# Antibody variants against a putative pterin-4-alpha-carbinolamine dehydratase

Target: MIHKLTSEERSTQIGQLNGWQAARGRDAIQRQYQFADFNEAFGFMTRVAIKAQEMDHHPEWFNVYNKVEITLSTHEADGVTERDIKLARFIDEVAKSIQGA

Starting antibody, numbered sequentially along each chain: VH: DVQLQESGPSLVKPSQTLSLTCSVTGDSIKRGLWSWIRKFPGNRLEYMGFVFYQGQTFYNPSLKSRISITRDTSKNQYYLDLNSVTTEDTATYYCANIIYGYWGQGTLVTVSA VL: DIVLTQSPATLSVTPGNSVSLSCRASQSISNALHWYQQKSHESPRLLIKYASELVSGIPSRFSGSGSGTDFTLSINSVETEDFGMYFCQQFFLLPFTFGGGTKLEIK

A model of the two together, with the target as the first chain:
């Protein structure tokens, strides 16, 4: 059984993620990324999508040109779970590998 | 299980438009990333482009705007149009979803007068 | 465009021996690399995802390693069913690109 984080647990995890924030009006976490261009942004999205498929856990996301907005929540739990936190950490590592290169 | 199958002509004359269909079963093309990839004589692979979530597309600049990828979600099919072909477009054409690692069987298209 | 250079172009091996196939990227691609096998008259088959993650259903004699610019596909104790073409593919940034392939053939 996947368990929804308490509000305190979620706040703690958001603080440790450094750049993710609670989505307004929902039990979800959200972050925006900006890349050099569409080609880089889509490489980022493709790497996230492959991991999401592997985890059977998919983000809600929106892309315009070089910008990607990602929202994570676990539908089955009606809120943020450790699966969302795991995926958020992976997404941050992917972004680092692109922007820190 | 997801299956992809290419269909279309095996022979196209130069300057015409090459048109192919990919039929997808076992998953909906409304989600995911649905690509066209071709393999030239000599085994060189080229990623041609894709249609993605809600109809966004990418086309490899190497194709110089000759390419169009569209879809019909009611038929669960997506399409390749390649305009103004030359003999250098002779290749085996694959539809593929690289997120899942699924490829169609491929269809050889020869461009010849 | 990111160029992937595979070497050797052809590798002859006696079944039972082990081999390593190289893929080198023209710039760092982190671990954003897949390995495919393609036998004659078949579609490509995904073997290794993310440079080192063995795909479910692929024999454990296959393994992948590397990060950045240098990547290796290893086959421990090659079997007759393993002969064919091997391609690497990067998905670090668009356009996605493929290596030129290594043909694995019986010695």
């Amino acid at each position: 059984m996947i368990h929804k984080l308490t509000s305190e647990e979620r706040s703690t995890q958001i603080g440790q993620l450094n750049g993710w924030q609670a989505a307004r009006g929902r039990d979800a976490i959200q972050r925006q990324y900006q890349f050099a261009d569409f080609n880089e942004a889509f490489g980022f999205m493709t790497r996230v999508a492959i991991k999401a498929q592997e985890m059977d856990h998919h983000p809600e996301w929106f892309n315009v040109y070089n910008k990607v907005e990602i929202t994570l929540s676990t539908h089955e739990a009606d809120g943020v779970t450790e699966r969302d936190i795991k995926l958020a950490r992976f997404i941050d590592e992917v972004a680092k590998s692109i922007q820190g290169a | 299980d997801v299956q992809l199958q290419e269909s279309g002509p095996s022979l196209v004359k130069p300057s015409q438009t090459l048109s192919l269909t990919c039929s997808v079963t076992g998953d909906s093309i409304k989600r995911g990333l649905w690509s066209w990839i071709r393999k030239f004589p000599g085994n060189r692979l080229e990623y041609m482009g894709f249609v993605f979530y809600q109809g966004q597309t990418f086309y490899n600049p190497s194709l110089k705007s000759r390419i169009s990828i569209t879809r019909d979600t009611s038929k669960n099919q997506y399409y390749l149009d390649l305009n103004s072909v030359t003999t250098e477009d002779t290749a085996t054409y694959y539809c593929a979803n690289i997120i899942y690692g699924y490829w169609g069987q491929g269809t050889l298209v020869t461009v010849s007068a | 465009d990111i160029v992937l250079t595979q070497s050797p172009a052809t590798l002859s091996v006696t079944p039972g021996n082990s081999v390593s196939l190289s893929c080198r990227a023209s710039q760092s691609i982190s671990n954003a690399l897949h390995w495919y096998q393609q036998k004659s008259h078949e579609s490509p088959r995904l073997l290794i995802k993310y440079a080192s993650e063995l795909v479910s259903g692929i024999p454990s004699r296959f393994s992948g390693s590397g990060s950045g610019t240098d990547f290796t596909l290893s086959i421990n104790s090659v079997e007759t069913e393993d002969f064919g073409m091997y391609f690497c593919q990067q998905f670090f940034l668009l356009p996605f690109t493929f290596g030129g392939g290594t043909k694995l053939e019986i010695k």

All structures and binding outcomes here were predicted by computation, not measured.

## Heavy Ile99 to Leu, heavy Tyr100 to Phe, light Phe96 to Trp

This variant had leucine in place of heavy Ile99, phenylalanine in place of heavy Tyr100 and tryptophan in place of light Phe96. In the starting design, the initial reference, Ile99 touched target Ala49, Ile50 and Gln53, Tyr100 touched Gln53, and Phe96 touched Thr46.

Predicted affinity stood below the reference's. Leu99 shifted to target Thr46 and Ile50, Phe100 added Ile50, and Trp96 added Phe42. However, heavy Phe52 lost target Met45, and light Leu94 stopped packing against Phe38 and Asn39, suggesting that the new shapes unsettled their neighbours.

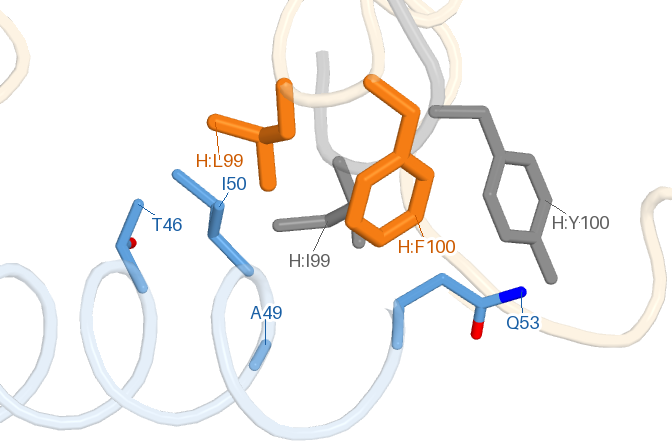
Heavy Leu99 and Phe100 near target Thr46, Ala49, Ile50 and Gln53, with old side chains gray, new ones orange and target residues blue. Here and below, any dashes link polar atoms that lie close in one sampled model; the text counts only contacts that most of the models share.

## Heavy Phe52 to Leu

Leucine in place of heavy Phe52 removed a CDR-H2 ring that rested on target Phe42 and Met45.

Per the model, this greatly lowered affinity. No reliable pose emerged. Leucine is hydrophobic but perhaps could not replace the ring's broad, flat surface.

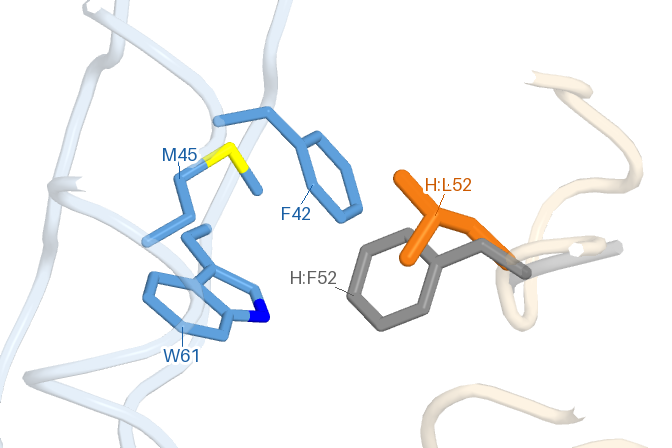
Leucine in place of heavy Phe52, overlaid on the reference pose near target Phe42, Met45 and Trp61.

## Heavy Phe52 to Ala, light Ala32 to Leu, light Phe92 to Leu

Alanine in place of heavy Phe52 came with leucine in place of both light Ala32 and light Phe92. Phe52 had covered target Phe42 and Met45, both light residues had touched Arg47, and Phe92 had also reached Ile98.

The combination was predicted to reduce affinity sharply, and the antibody could not be placed with confidence. Lost rings or added bulk beside target Arg47 could each have contributed.

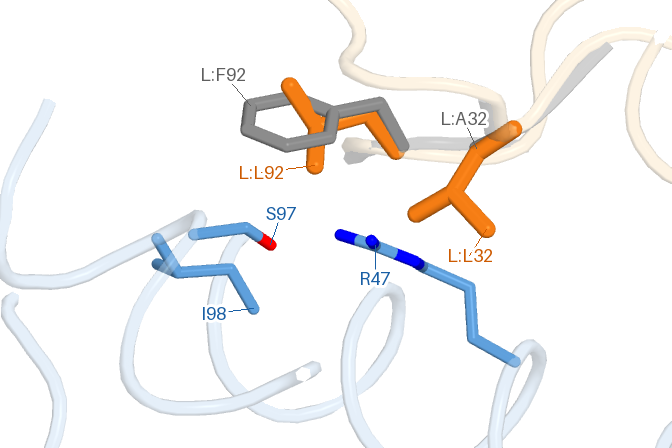
Leucine in place of light Ala32 and Phe92, overlaid on the reference pose near target Arg47, Ser97 and Ile98.

## Light Leu94 to Ser

Serine in place of light Leu94 altered a CDR-L3 residue that lay against target Phe38, Asn39 and Phe42 and hydrogen-bonded to Asn39 through its backbone.

For predicted binding, this was severely detrimental, leaving the pose uncertain. Serine has the same backbone groups, so the likely loss was leucine's hydrophobic packing against the target rings.

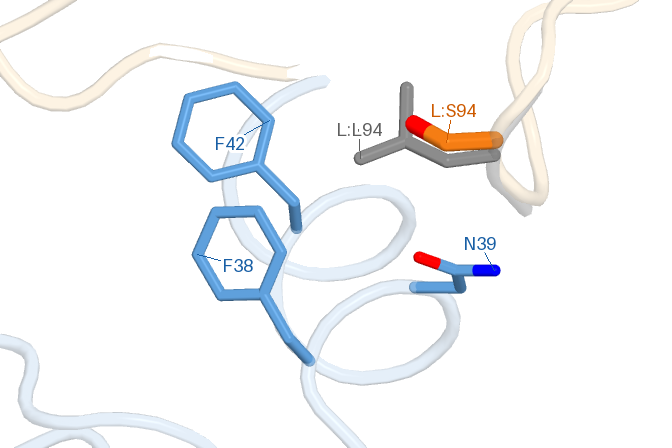
Serine in place of light Leu94, overlaid on the reference pose near target Phe38, Asn39 and Phe42.

## Light Ala32 to Val

Valine in place of light Ala32 enlarged a CDR-L1 side chain that sat against target Arg47.

Predicted affinity fell far below the reference's, with no dependable pose. The space beside the arginine may have had room for little more than a methyl group.

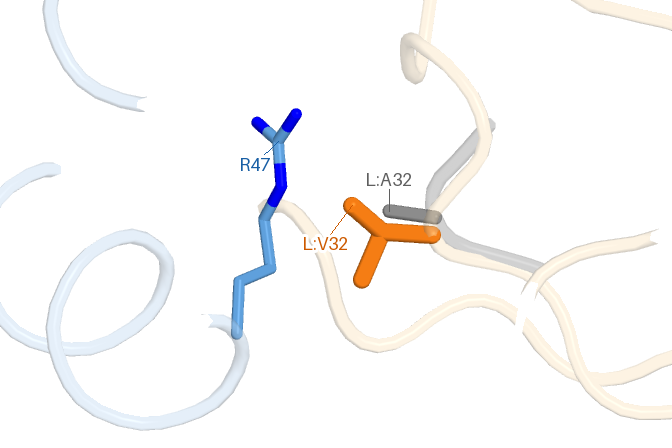
Valine in place of light Ala32, overlaid on the reference pose near target Arg47.

## Heavy Phe58 to Trp, heavy Tyr100 to Asn, light Ser30 to Lys

This variant had tryptophan in place of heavy Phe58, asparagine in place of heavy Tyr100 and lysine in place of light Ser30. Phe58 had touched target Phe38, Tyr100 had touched Gln53, and Ser30 had hydrogen-bonded to Arg47.

Per the model, the set boosted affinity, and it became the reference. Trp58 stayed on target Phe38, Asn100 only grazed Gln53, and Lys30 traded the hydrogen bond for contact with Ser97. Light His34 gained target Ile50, while light Phe96 gained Phe42 and Gly43. Closer seating against the target helix may explain the gain, but no single mutation could be credited.

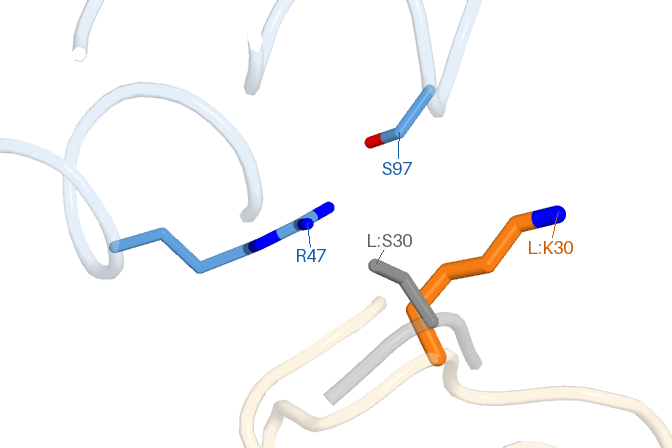
Lysine in place of light Ser30, with target Arg47 and Ser97.

## Light Phe91 to Tyr

Tyrosine in place of light Phe91 added a hydroxyl to a CDR-L3 ring lying on target Thr46, Arg47 and Ile50.

The mutation was predicted to enhance affinity and was carried into the new reference. Tyr91 kept the same partners, and light Tyr50 gained a hydrogen bond to the backbone of target Lys51. The hydroxyl had no evident partner on the target, so its benefit may have been indirect.

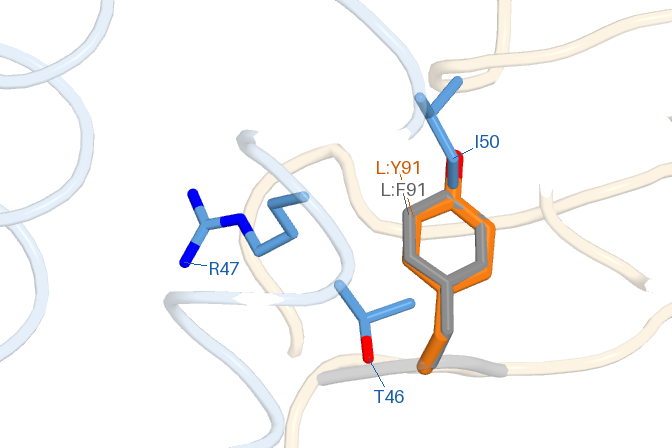
Tyrosine in place of light Phe91, with target Thr46, Arg47 and Ile50.

## Light Phe92 to Leu, Leu94 to Phe, Phe96 to Tyr

Light CDR-L3 received leucine in place of Phe92, phenylalanine in place of Leu94 and tyrosine in place of Phe96. Phe92 had touched target Arg47 and Ile98; Leu94 had touched Phe38, Asn39 and Phe42; and Phe96 had touched Phe42, Gly43 and Thr46.

The model found the set detrimental to binding. Leu92 lost target Ile98, Phe94 kept only its backbone hydrogen bond to Asn39, and Tyr96 touched only Thr46, now hydrogen-bonding to it. Light Lys30 also left target Ser97. New contacts elsewhere, including a hydrogen bond from light Asn31 to target Arg47, apparently could not offset the lost packing.

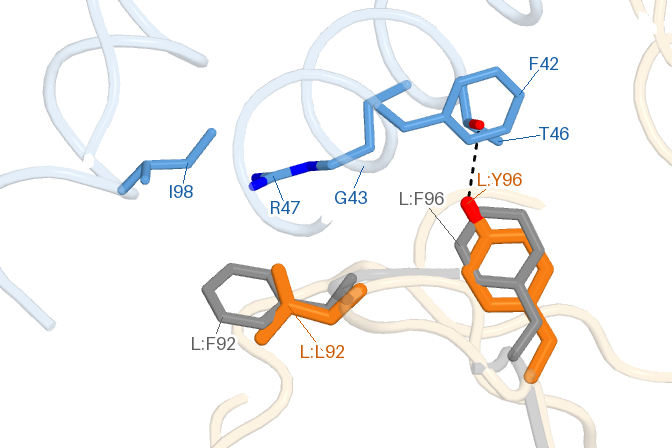
Tyrosine in place of light Phe96 and leucine in place of light Phe92, with target Phe42, Gly43, Thr46, Arg47 and Ile98.

## Light Phe96 to Met

Methionine in place of light Phe96 replaced the ring spanning target Phe42, Gly43 and Thr46.

Modelled affinity stood far below the reference's, and no trustworthy pose was found. Glycine leaves a shallow spot on a helix, which a rigid ring may cover better than a flexible chain.

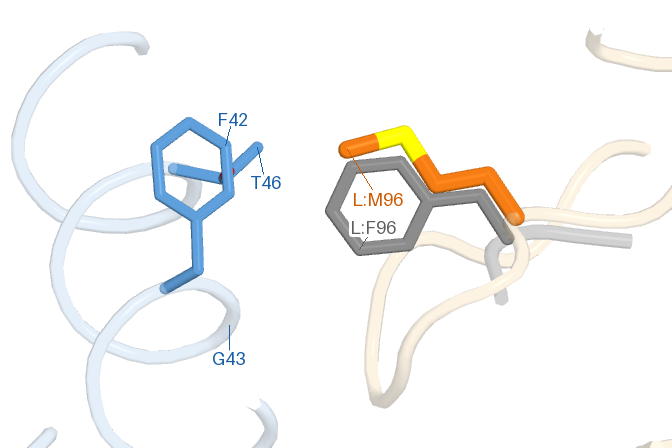
Methionine in place of light Phe96, with target Phe42, Gly43 and Thr46.

## Heavy Tyr53 to Phe, heavy Ile99 to Tyr, light Tyr91 to Asp

This variant had phenylalanine in place of heavy Tyr53, tyrosine in place of heavy Ile99 and aspartate in place of light Tyr91. In the reference, Tyr53 touched target Trp61; Ile99 touched Thr46, Ala49, Ile50 and Gln53; and Tyr91 touched Thr46, Arg47 and Ile50.

Per the model, affinity dropped steeply, and the pose was unresolved. Crowding at heavy 99 or a charge buried against target Ile50 were plausible causes, though neither was isolated.

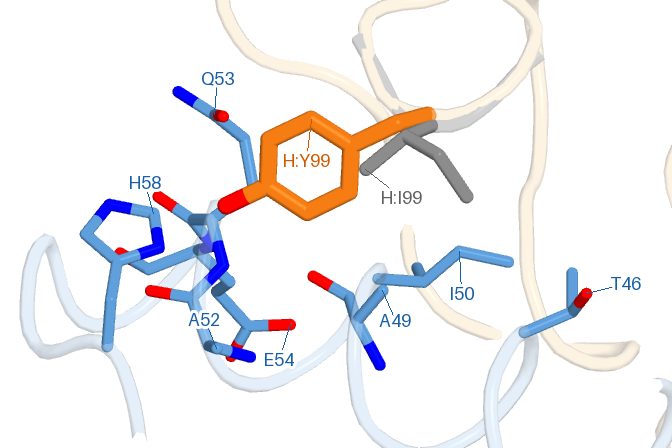
Tyrosine in place of heavy Ile99, overlaid on the reference pose near target Thr46, Ala49, Ile50 and Gln53.

## Heavy Phe52 to Tyr, light Lys30 to Arg, light Phe92 to Val

Tyrosine in place of heavy Phe52 accompanied arginine in place of light Lys30 and valine in place of light Phe92. Phe52 had contacted target Phe42 and Met45, Lys30 had contacted Ser97, and Phe92 had contacted Arg47 and Ile98.

These mutations were predicted to reduce affinity greatly and gave no convincing pose. The hydroxyl may have suited its hydrophobic surroundings poorly, or valine may have been too short to reach target Ile98.

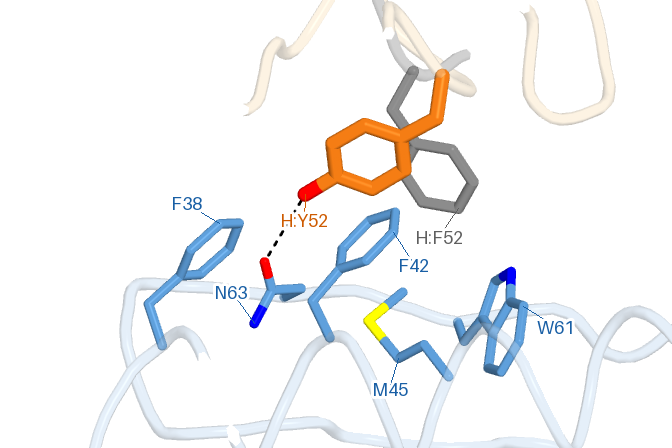
Tyrosine in place of heavy Phe52, with target Phe38, Phe42, Met45, Trp61 and Asn63.

## Heavy Phe52 to Leu in the updated reference

Leucine in place of heavy Phe52 was tried in the current reference, where the ring still met target Phe42 and Met45.

It proved strongly detrimental to predicted binding. This time a pose was obtained, with Leu52 touching target Phe42 but missing Met45, supporting the idea that the ring bridged them.

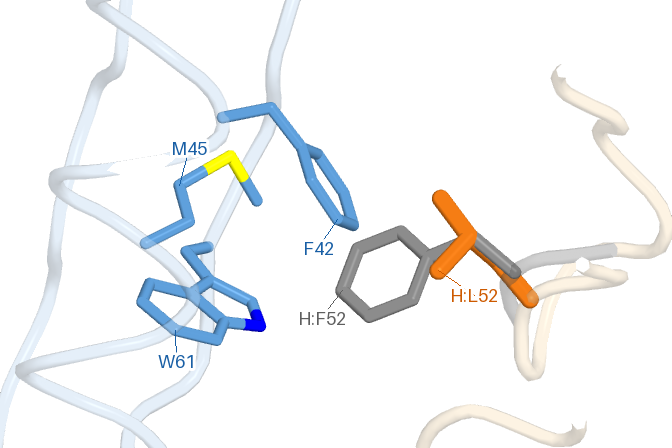
Leucine in place of heavy Phe52, with target Phe42, Met45 and Trp61.

## Heavy Ile99 to Arg, light Tyr50 to His, light Tyr91 to Phe

This variant had arginine in place of heavy Ile99, histidine in place of light Tyr50 and phenylalanine in place of light Tyr91. Ile99 and Tyr91 had both rested on target Thr46 and Ile50. Tyr50 had touched target Ile50, Lys51 and Phe90 and hydrogen-bonded to the Arg47 and Lys51 backbones.

Predicted affinity stood far below the reference's, without a credible pose. Phe91 had been compatible with a pose earlier, so suspicion fell mainly on the long, charged arginine and the shorter histidine.

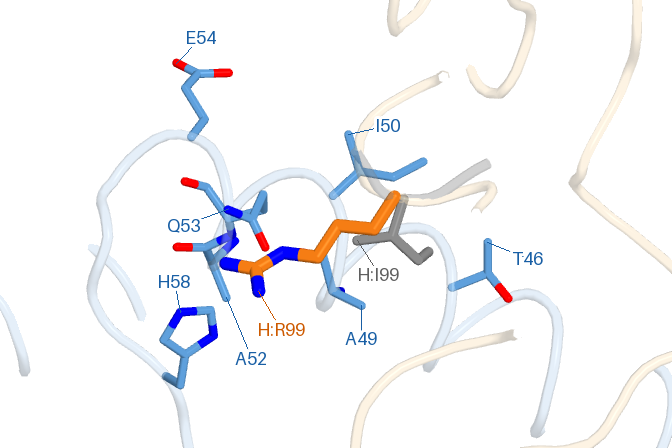
Arginine in place of heavy Ile99, overlaid on the reference pose near target Thr46, Ala49, Ile50, Gln53 and Glu54.

## Light Glu53 to Ser

Serine in place of light Glu53 removed a negative CDR-L2 charge close to the similarly charged target Glu54.

Per the model, affinity hardly changed, and the reference was retained. Ser53 only brushed target Glu54. The repulsion may have been minor, perhaps offset by the salt bridge from light Lys49 to that glutamate.

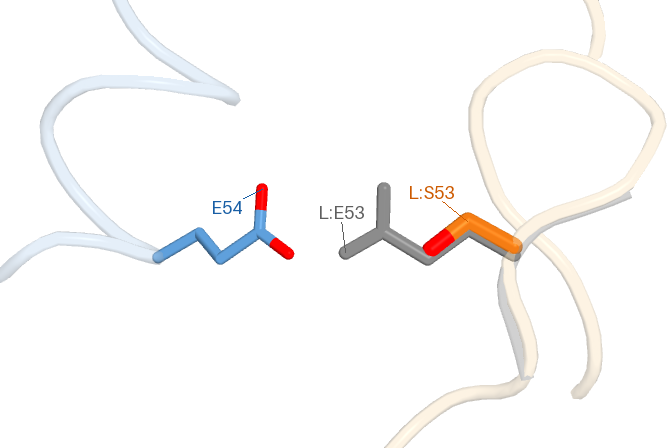
Serine in place of light Glu53, with target Glu54.

## Light Tyr91 to Ile

Isoleucine in place of light Tyr91 put a branched side chain where the ring had covered target Thr46, Arg47 and Ile50.

This was predicted to reduce affinity sharply. Ile91 reached only target Arg47, light Tyr50 lost its hydrogen bond to target Lys51, and light Phe96 lost target Phe42. The ring probably supported its neighbours as well as covering the helix.

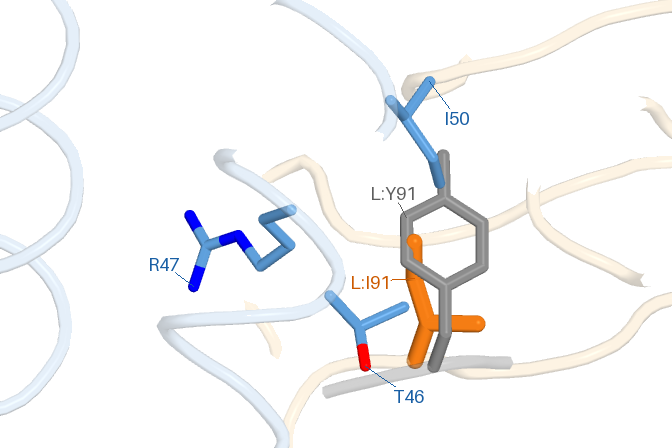
Isoleucine in place of light Tyr91, with target Thr46, Arg47 and Ile50.

## The best design and what the target favored

The best design carried heavy Trp58 and Asn100 with light Lys30 and Tyr91. It had a confidently modelled interface and far better predicted binding than the start.

Final sequences: VH: DVQLQESGPSLVKPSQTLSLTCSVTGDSIKRGLWSWIRKFPGNRLEYMGFVFYQGQTWYNPSLKSRISITRDTSKNQYYLDLNSVTTEDTATYYCANIINGYWGQGTLVTVSA VL: DIVLTQSPATLSVTPGNSVSLSCRASQSIKNALHWYQQKSHESPRLLIKYASELVSGIPSRFSGSGSGTDFTLSINSVETEDFGMYFCQQYFLLPFTFGGGTKLEIK

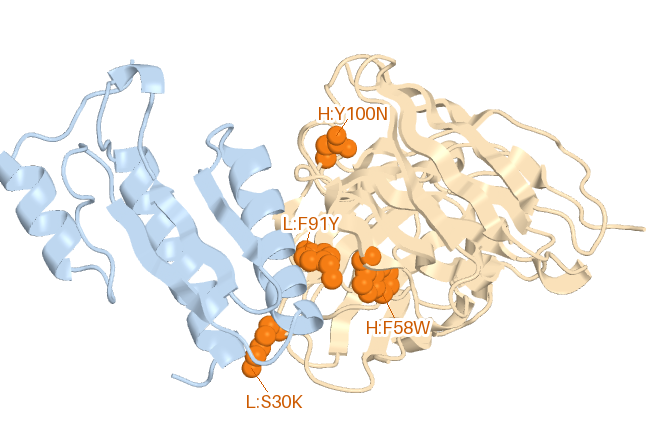
The final complex, with the target pale blue, the antibody pale orange and side chains differing from the start as orange spheres.

The predictions favored close hydrophobic packing along the target's helical surface from Phe38 to Glu54. Single mutations supported phenylalanine at heavy 52 across target Phe42 and Met45, leucine at light 94 against Phe38 and Phe42, and phenylalanine at light 96 over Gly43. Light 91 needed a ring, preferably tyrosine, over target Thr46, Arg47 and Ile50, while light 32 did best as alanine beside Arg47.

Evidence from combined mutations was less certain, but favored keeping heavy Ile99, light Tyr50 and light Phe92, and adopting heavy Trp58, heavy Asn100 and light Lys30 together. Removing the charge at light 53 offered no predicted gain. The predictions argued against swapping the central rings for aliphatic chains, enlarging light 32, making light 94 small and polar, and, more tentatively, placing charges against target Ile50.